The target is emfourin, a protealysin inhibitor from an unclassified Zunongwangia; the sequence may represent one domain of the protein.

Target sequence: MKIHCAKSGGFMGRLQSCTLELDELNPSENEAFKEVVKKKDLRDENARDSFVYCFSFEENNIPKEINIEESLIQENMQAFIDKVNSKLT

Starting antibody Fv, with the heavy and light chains each numbered sequentially: VH: QVQLVQSGAEVRKPGASTKVSCKASGYTFTDYAIHWVRQAPGQGLEWMGIIYIYFRRTTYAQKLQGRVTMTRDTSTSTVYMELSSLRSEDTAVYYCARPPDDTTLQLSGLEYWGQGTLVTVSS VL: QSVLTQPSSVSGTPGQRVTISCSGSSSIIDPFGVNWYQQLPGTAPKLLIYGNNNRPSGVPDRFSGSKSGTSASLAISGLQSEDEADYYCAAVDVSVRTYVFGGGTKLTVL

All structures and binding changes described here came from computational predictions of the interface, and none was measured.

## Round 1: Heavy position 54

The first swap was heavy Tyr54→Gly, in CDR-H2. The tyrosine lay against the target's Arg43 and hydrogen-bonded to the backbone of target Asp44 and Glu45.

The resulting binder was predicted to bind more weakly than the starting design, which remained the working design. The variant could not be placed reliably on the target. Glycine has no side chain, so it probably gave up both the broad ring surface that suits an arginine neighbor and the hydroxyl that could reach the target's backbone.

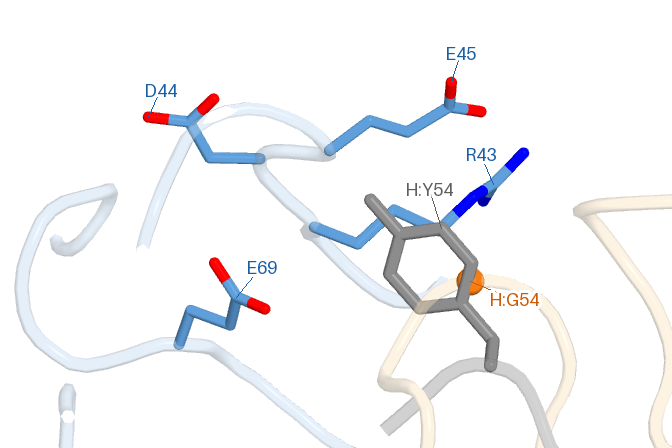
Heavy Tyr54→Gly beside target Arg43, Asp44, Glu45 and Glu69, with the old side chain in gray, the new residue in orange and the target's residues in blue. Throughout, dashed lines are the polar contacts of just the one model drawn; some don't hold up in repeat predictions, and the text doesn't count them.

## Round 2: Light position 31

Light Pro31→Gly changed a CDR-L1 residue that rested against the target's His4.

This swap had a neutral influence on predicted binding and was not carried forward. The glycine made no consistent contact with the target. Elsewhere, the backbone of heavy Leu107 gained a hydrogen bond to target Glu65, while heavy Arg56 came close to the similarly charged target Arg48. Either the proline's contact was worth little or these small shifts offset its loss.

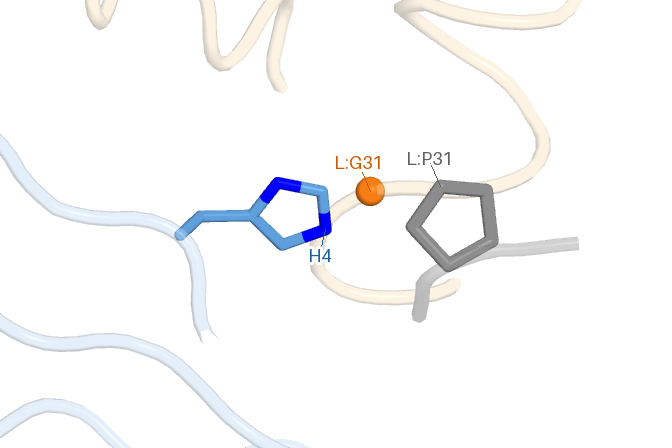
Light Pro31→Gly beside target His4.

## Round 3: Heavy position 57

Heavy Arg57→Asn shortened a CDR-H2 side chain that had hydrogen-bonded to the backbone of target Ser50.

With this variant, the modelled interaction was essentially unaffected, and the working design kept its arginine. The asparagine formed a hydrogen bond to target Ser8 instead. One polar contact seemed to substitute for another, suggesting that this position did not need a positive charge.

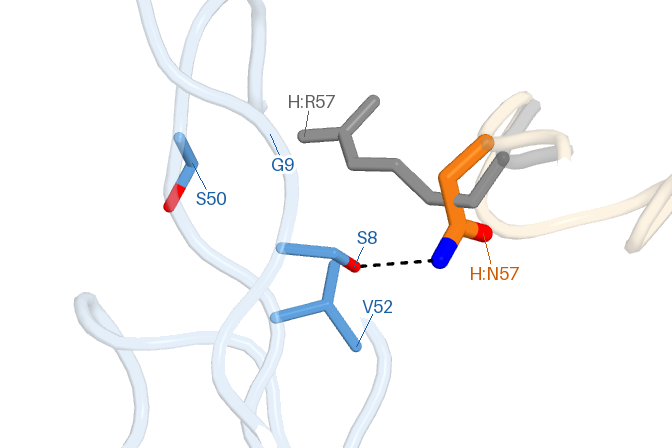
Heavy Arg57→Asn with target Ser8, Gly9, Ser50 and Val52.

## Round 4: Heavy position 52

Heavy Tyr52→His replaced a CDR-H2 residue that both leaned on the target's Glu65 and hydrogen-bonded to it.

Under this swap, predicted binding was worse, so the tyrosine stayed. No dependable binding geometry emerged. Histidine can donate a hydrogen bond, but it is shorter than tyrosine and usually uncharged, so it may have been unable to reach and satisfy the glutamate.

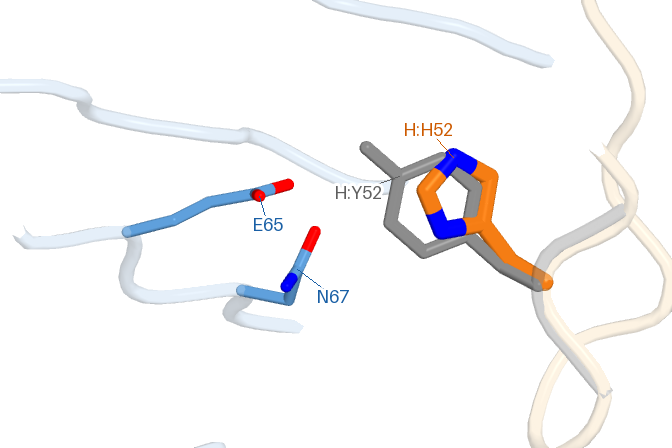
Heavy Tyr52→His, laid onto the earlier design's pose, with target Glu65 and Asn67.

## Round 5: Heavy position 55

The next swap was heavy Phe55→Asn. This CDR-H2 ring sat among target Asp41 and Arg43, in a loop, and target Val52, Asn67 and Glu69, in strands.

Computed affinity after the swap stood below that of the working design, and the phenylalanine was retained. The variant's position on the target was uncertain. Although most of the surrounding residues are polar, their side chains also have carbon surfaces that a ring can cover. The small amide probably left much of that surface bare.

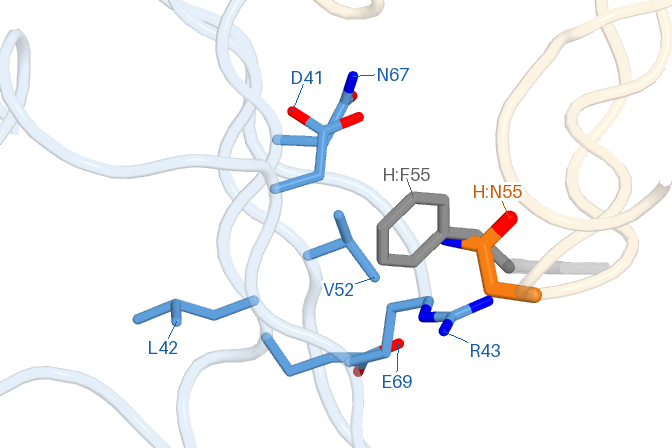
Heavy Phe55→Asn among target Asp41, Leu42, Arg43, Val52, Asn67 and Glu69.

## Round 6: Heavy position 107

Heavy Leu107→Tyr enlarged a CDR-H3 residue that only grazed the target's Glu65.

Applied to the working design, it yielded a looser predicted binder and was dropped. The model found no convincing arrangement for the complex. Losing so faint a contact does not explain the result, though the larger ring may have crowded the interface or disturbed the shape of CDR-H3.

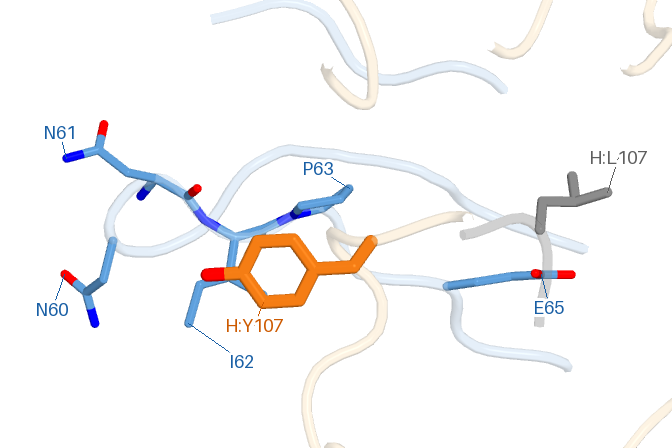
Heavy Leu107→Tyr, laid onto the earlier design's pose, with target Asn60, Asn61, Ile62, Pro63 and Glu65.

## Round 7: Heavy positions 55, 57 and 107

This round combined heavy Phe55→Pro, Arg57→His and Leu107→Ile. The phenylalanine had covered the patch around target Arg43 and Val52, the arginine had bonded to the backbone of target Ser50, and the leucine had brushed target Glu65.

The combination was expected to bind more weakly than the working design, and none of it was kept. Its placement on the target was unreliable. Removal of the heavy Phe55 ring was a plausible cause, given round 5, and proline also constrains a loop's backbone, but the effects of the three swaps could not be separated.

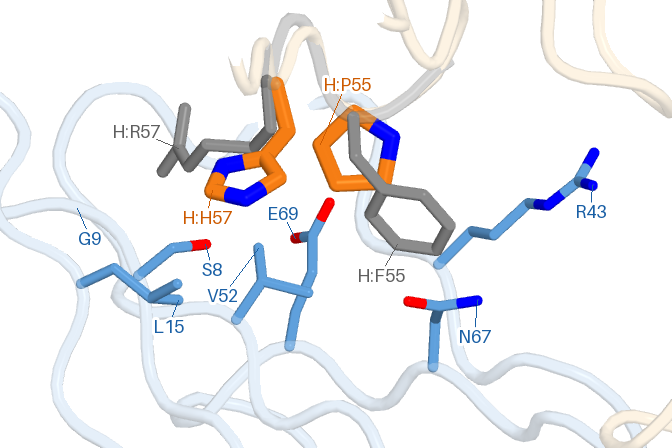
Heavy Phe55→Pro and Arg57→His, laid onto the earlier design's pose, with target Ser8, Gly9, Leu15, Arg43, Val52, Asn67 and Glu69.

## Round 8: Heavy position 54

Heavy Tyr54→Ser returned to the ring that lay along target Arg43 and bonded to the backbone of target Asp44 and Glu45.

This change disfavored binding in the prediction, leaving the starting design in place. Again, no trustworthy pose was found. Serine has a hydroxyl but holds it close to the backbone. Taken with the glycine result, this suggested that the position needed tyrosine's reach and flat surface, which a hydroxyl alone could not supply.

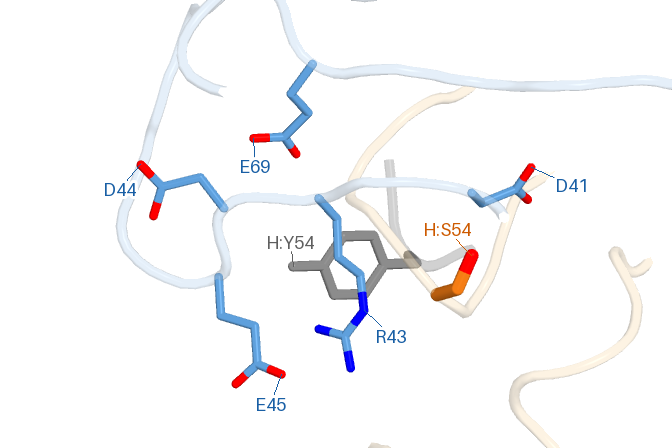
Heavy Tyr54→Ser with target Asp41, Arg43, Asp44, Glu45 and Glu69.

## Round 9: Heavy position 105

Heavy Leu105→Phe altered a CDR-H3 residue that made only glancing contact with target Ile62 and Pro63.

With this variant, the predicted interaction was strongly favored, and it became the working design. The new ring settled against target Ser56, Pro63 and Glu65, probably filling space that leucine had left open. Aromatic faces pair particularly well with proline rings.

The neighboring residues shifted too. Heavy Asp102 lost its salt bridge to target Lys64, and heavy Thr104 left that lysine. The threonine traded its backbone-to-backbone hydrogen bond with target Glu65 for another bond to the same residue's backbone, while the backbone of heavy Gln106 gained a bond to Glu65. The closer fit apparently outweighed the lost charge pair.

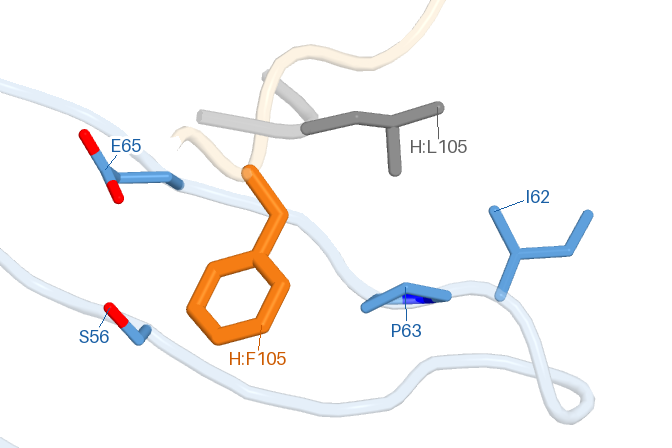
Heavy Leu105→Phe with target Ser56, Ile62, Pro63 and Glu65.

## Round 10: Heavy position 57

The next swap was heavy Arg57→Met. In the current working design, the arginine lay against target Val52.

Under this swap, modelled binding was better, and the methionine was carried forward. It kept the contact with target Val52 and reached target Cys54, although heavy Phe105 lost touch with target Ser56. A flexible, nonpolar side chain likely suited the valine and cysteine better than a charged one. That would also fit round 3, where polar asparagine brought no gain.

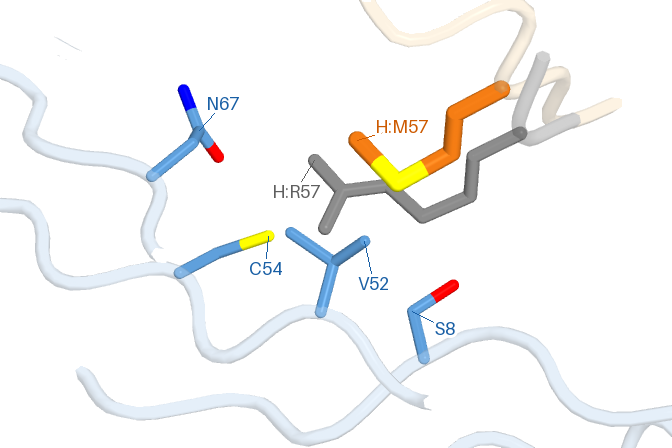
Heavy Arg57→Met with target Ser8, Val52, Cys54 and Asn67.

## Round 11: Heavy positions 54 and 56, light position 97

Heavy Tyr54→Ser and Arg56→Leu were joined by light Arg97→Met. The tyrosine now touched target Asp41 and Arg43, with a backbone hydrogen bond to the latter, and heavy Arg56 sat near that same positive Arg43. Light Arg97, in CDR-L3, lay across target Ala6, Leu15 and Cys54, hydrogen-bonded to target Ser56 and formed a salt bridge with target Glu65.

Predicted affinity after these swaps stood far below that of the working design, so all were discarded. The complex had no well-defined geometry. The serine had already been unfavorable alone, and methionine could not replace the salt bridge. Any relief of charge repulsion at heavy position 56 may have been masked by those losses.

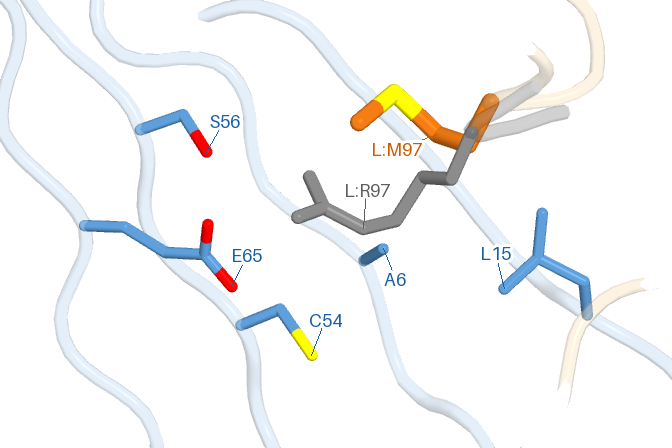
Light Arg97→Met, laid onto the earlier design's pose, with target Ala6, Leu15, Cys54, Ser56 and Glu65.

## Round 12: Heavy positions 55 and 105, light position 95

This round brought together heavy Phe55→Asn, heavy Phe105→Arg and light Ser95→Ile. Heavy Phe55 occupied its patch around target Arg43 and Val52, now including Leu42, while heavy Phe105 rested on target Pro63, Lys64 and Glu65. Light Ser95, in CDR-L3, hydrogen-bonded through its backbone to target Ser17.

Together, the swaps yielded a much looser binder in the model and were set aside. The variant could not be positioned with confidence. Removing both rings probably stripped away much of the close packing, and the new arginine may have been repelled by target Lys64. The isoleucine's own effect could not be read from this result.

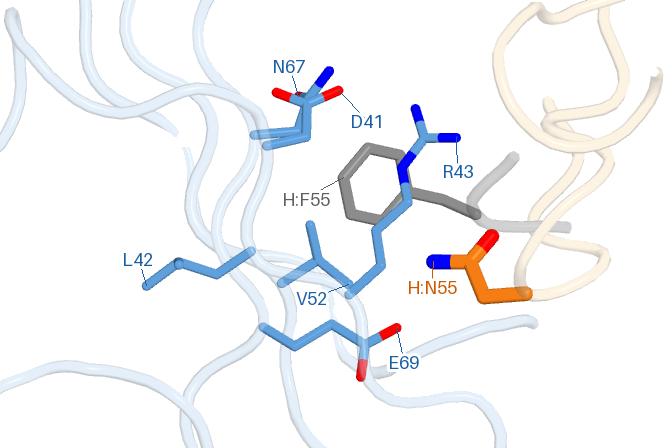
Heavy Phe55→Asn with target Asp41, Leu42, Arg43, Val52, Asn67 and Glu69.

## Round 13: Light position 97

Light Arg97→Phe replaced the side chain that spanned target Ala6, Leu15 and Cys54 and made polar bonds to target Ser56 and Glu65.

This binder was computed to bind more weakly than the working design, which kept the arginine. The ring lay against target His4, Cys5, Ala6, Leu15 and Ser17, and heavy Met57 exchanged its contact with target Cys54 for one with Ser8. The phenylalanine had found a suitable surface, but that apparently did not make up for the lost hydrogen bond and the salt bridge to target Glu65.

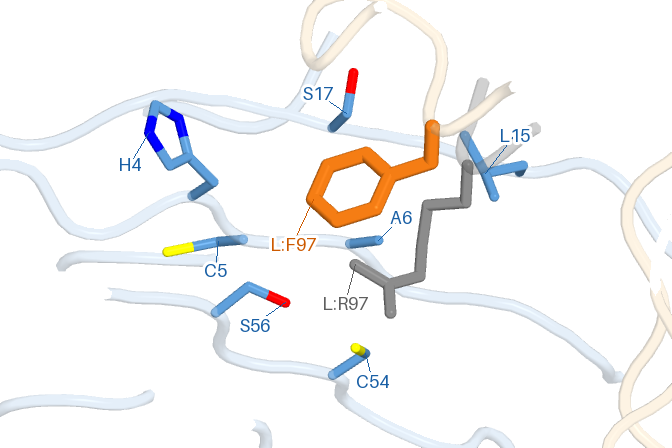
Light Arg97→Phe with target His4, Cys5, Ala6, Leu15, Ser17, Cys54 and Ser56.

## Round 14: Heavy position 52, light positions 95 and 97

Heavy Tyr52→Arg was combined with light Ser95→Ile and Arg97→Phe. The tyrosine and the light-chain arginine had both engaged target Glu65, by a hydrogen bond and a salt bridge respectively, and the serine's backbone had bonded to target Ser17.

This set of swaps favored predicted binding, and all three entered the working design. Heavy Arg52 formed a salt bridge with target Glu65, light Ile95 preserved the backbone bond to target Ser17, and light Phe97 covered the same surface as in round 13. Heavy Met57 added a contact with target Ser8, and heavy Phe105 regained target Ser56.

Since light Phe97 had been unfavorable alone, the outcome depended on one or both of its companions. A likely explanation was that heavy Arg52 took over pairing with the glutamate, letting the ring add packing without that cost. A contribution from the isoleucine could not be excluded.

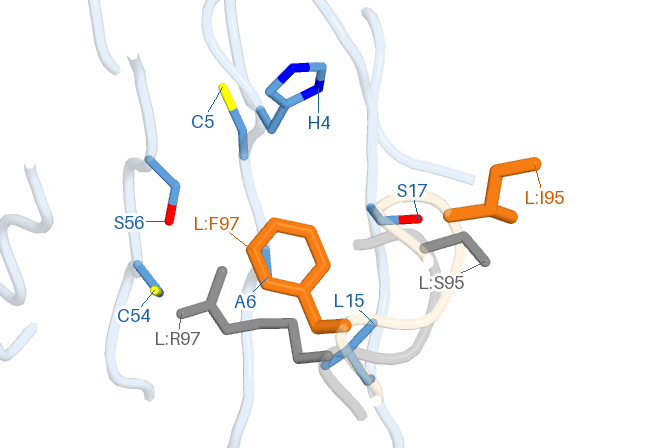
Light Arg97→Phe and Ser95→Ile with target His4, Cys5, Ala6, Leu15, Ser17, Cys54 and Ser56.

## Round 15: Heavy positions 103 and 105, light position 32

The swaps were heavy Thr103→Ser, heavy Phe105→Tyr and light Phe32→Leu. The threonine skimmed target Pro63, and heavy Phe105 lay against target Ser56 and Pro63. Light Phe32, in CDR-L1, touched target His4, Ser56, Phe57 and Pro63.

With this variant, the interaction was predicted to be strongly disfavored, and the working design was unchanged. The serine had no lasting contact, the tyrosine touched target Pro63 and Glu65 but not Ser56, and the leucine only just reached Pro63. Heavy Thr104 rearranged its hydrogen bonds to the target's backbone, and heavy Arg56 approached the positive target Arg48. Thinner packing around target Ser56 and Pro63 was the likely problem, although no single swap could be blamed.

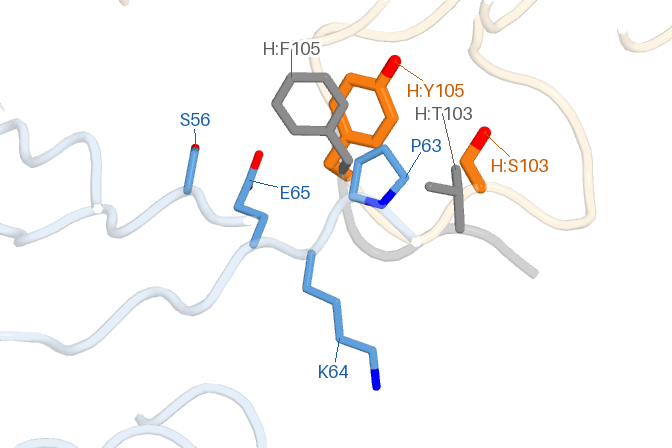
Heavy Phe105→Tyr and Thr103→Ser with target Ser56, Pro63, Lys64 and Glu65.

## Round 16: Light position 94

Light Val94→Tyr enlarged a CDR-L3 residue that sat against target His4.

Under this swap, expected binding was worse, and the valine stayed. The tyrosine touched the same histidine and gained no new partner. The contacts did not explain the decline, beyond showing that the extra bulk found nothing more to hold.

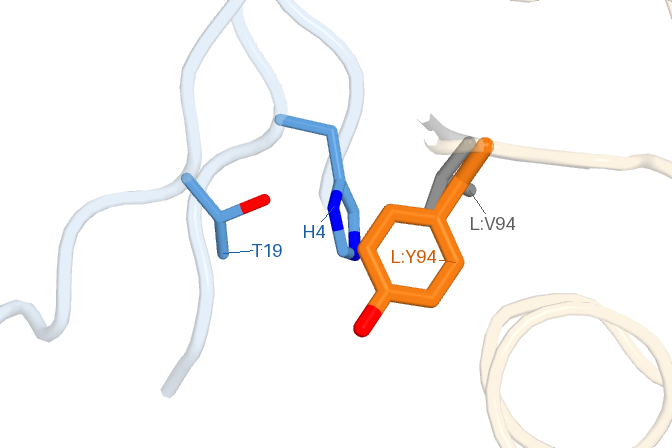
Light Val94→Tyr with target His4 and Thr19.

## What the target wants from a binder

The best design was the one from round 14, carrying heavy Tyr52→Arg, Arg57→Met and Leu105→Phe with light Ser95→Ile and Arg97→Phe. It was predicted to bind far better than the starting antibody, with a confidently modelled interface.

Final sequence: VH: QVQLVQSGAEVRKPGASTKVSCKASGYTFTDYAIHWVRQAPGQGLEWMGIIRIYFRMTTYAQKLQGRVTMTRDTSTSTVYMELSSLRSEDTAVYYCARPPDDTTFQLSGLEYWGQGTLVTVSS VL: QSVLTQPSSVSGTPGQRVTISCSGSSSIIDPFGVNWYQQLPGTAPKLLIYGNNNRPSGVPDRFSGSKSGTSASLAISGLQSEDEADYYCAAVDVIVFTYVFGGGTKLTVL

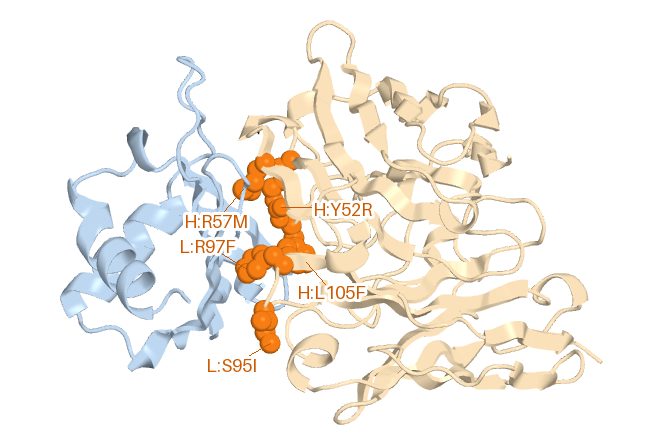
The whole final complex, with the target in pale blue, the binder in pale orange and the side chains that differ from the start as orange spheres.

The predictions favored aromatic coverage of this target, even where its surface was polar. Heavy Tyr54 and Phe55 held the region around target Arg43. Heavy Phe105, the largest single-swap gain, shared target Ser56 and Pro63 with light Phe32. Heavy position 57 did best with nonpolar methionine beside target Val52.

They also favored a positive partner for target Glu65, supported by hydrogen bonds from heavy Thr104 and Gln106. Phenylalanine at light position 97, over target Ala6 and Leu15, was part of an improvement only when heavy Arg52 supplied that charge and light Ile95 was present.

The changes to avoid, by these predictions, were small residues at heavy positions 54 and 55, histidine at heavy 52, thinner packing around target Pro63, and removal of the salt bridge to target Glu65 without a replacement. Bulk was not useful everywhere: tyrosine was disfavored at both heavy 107 and light 94.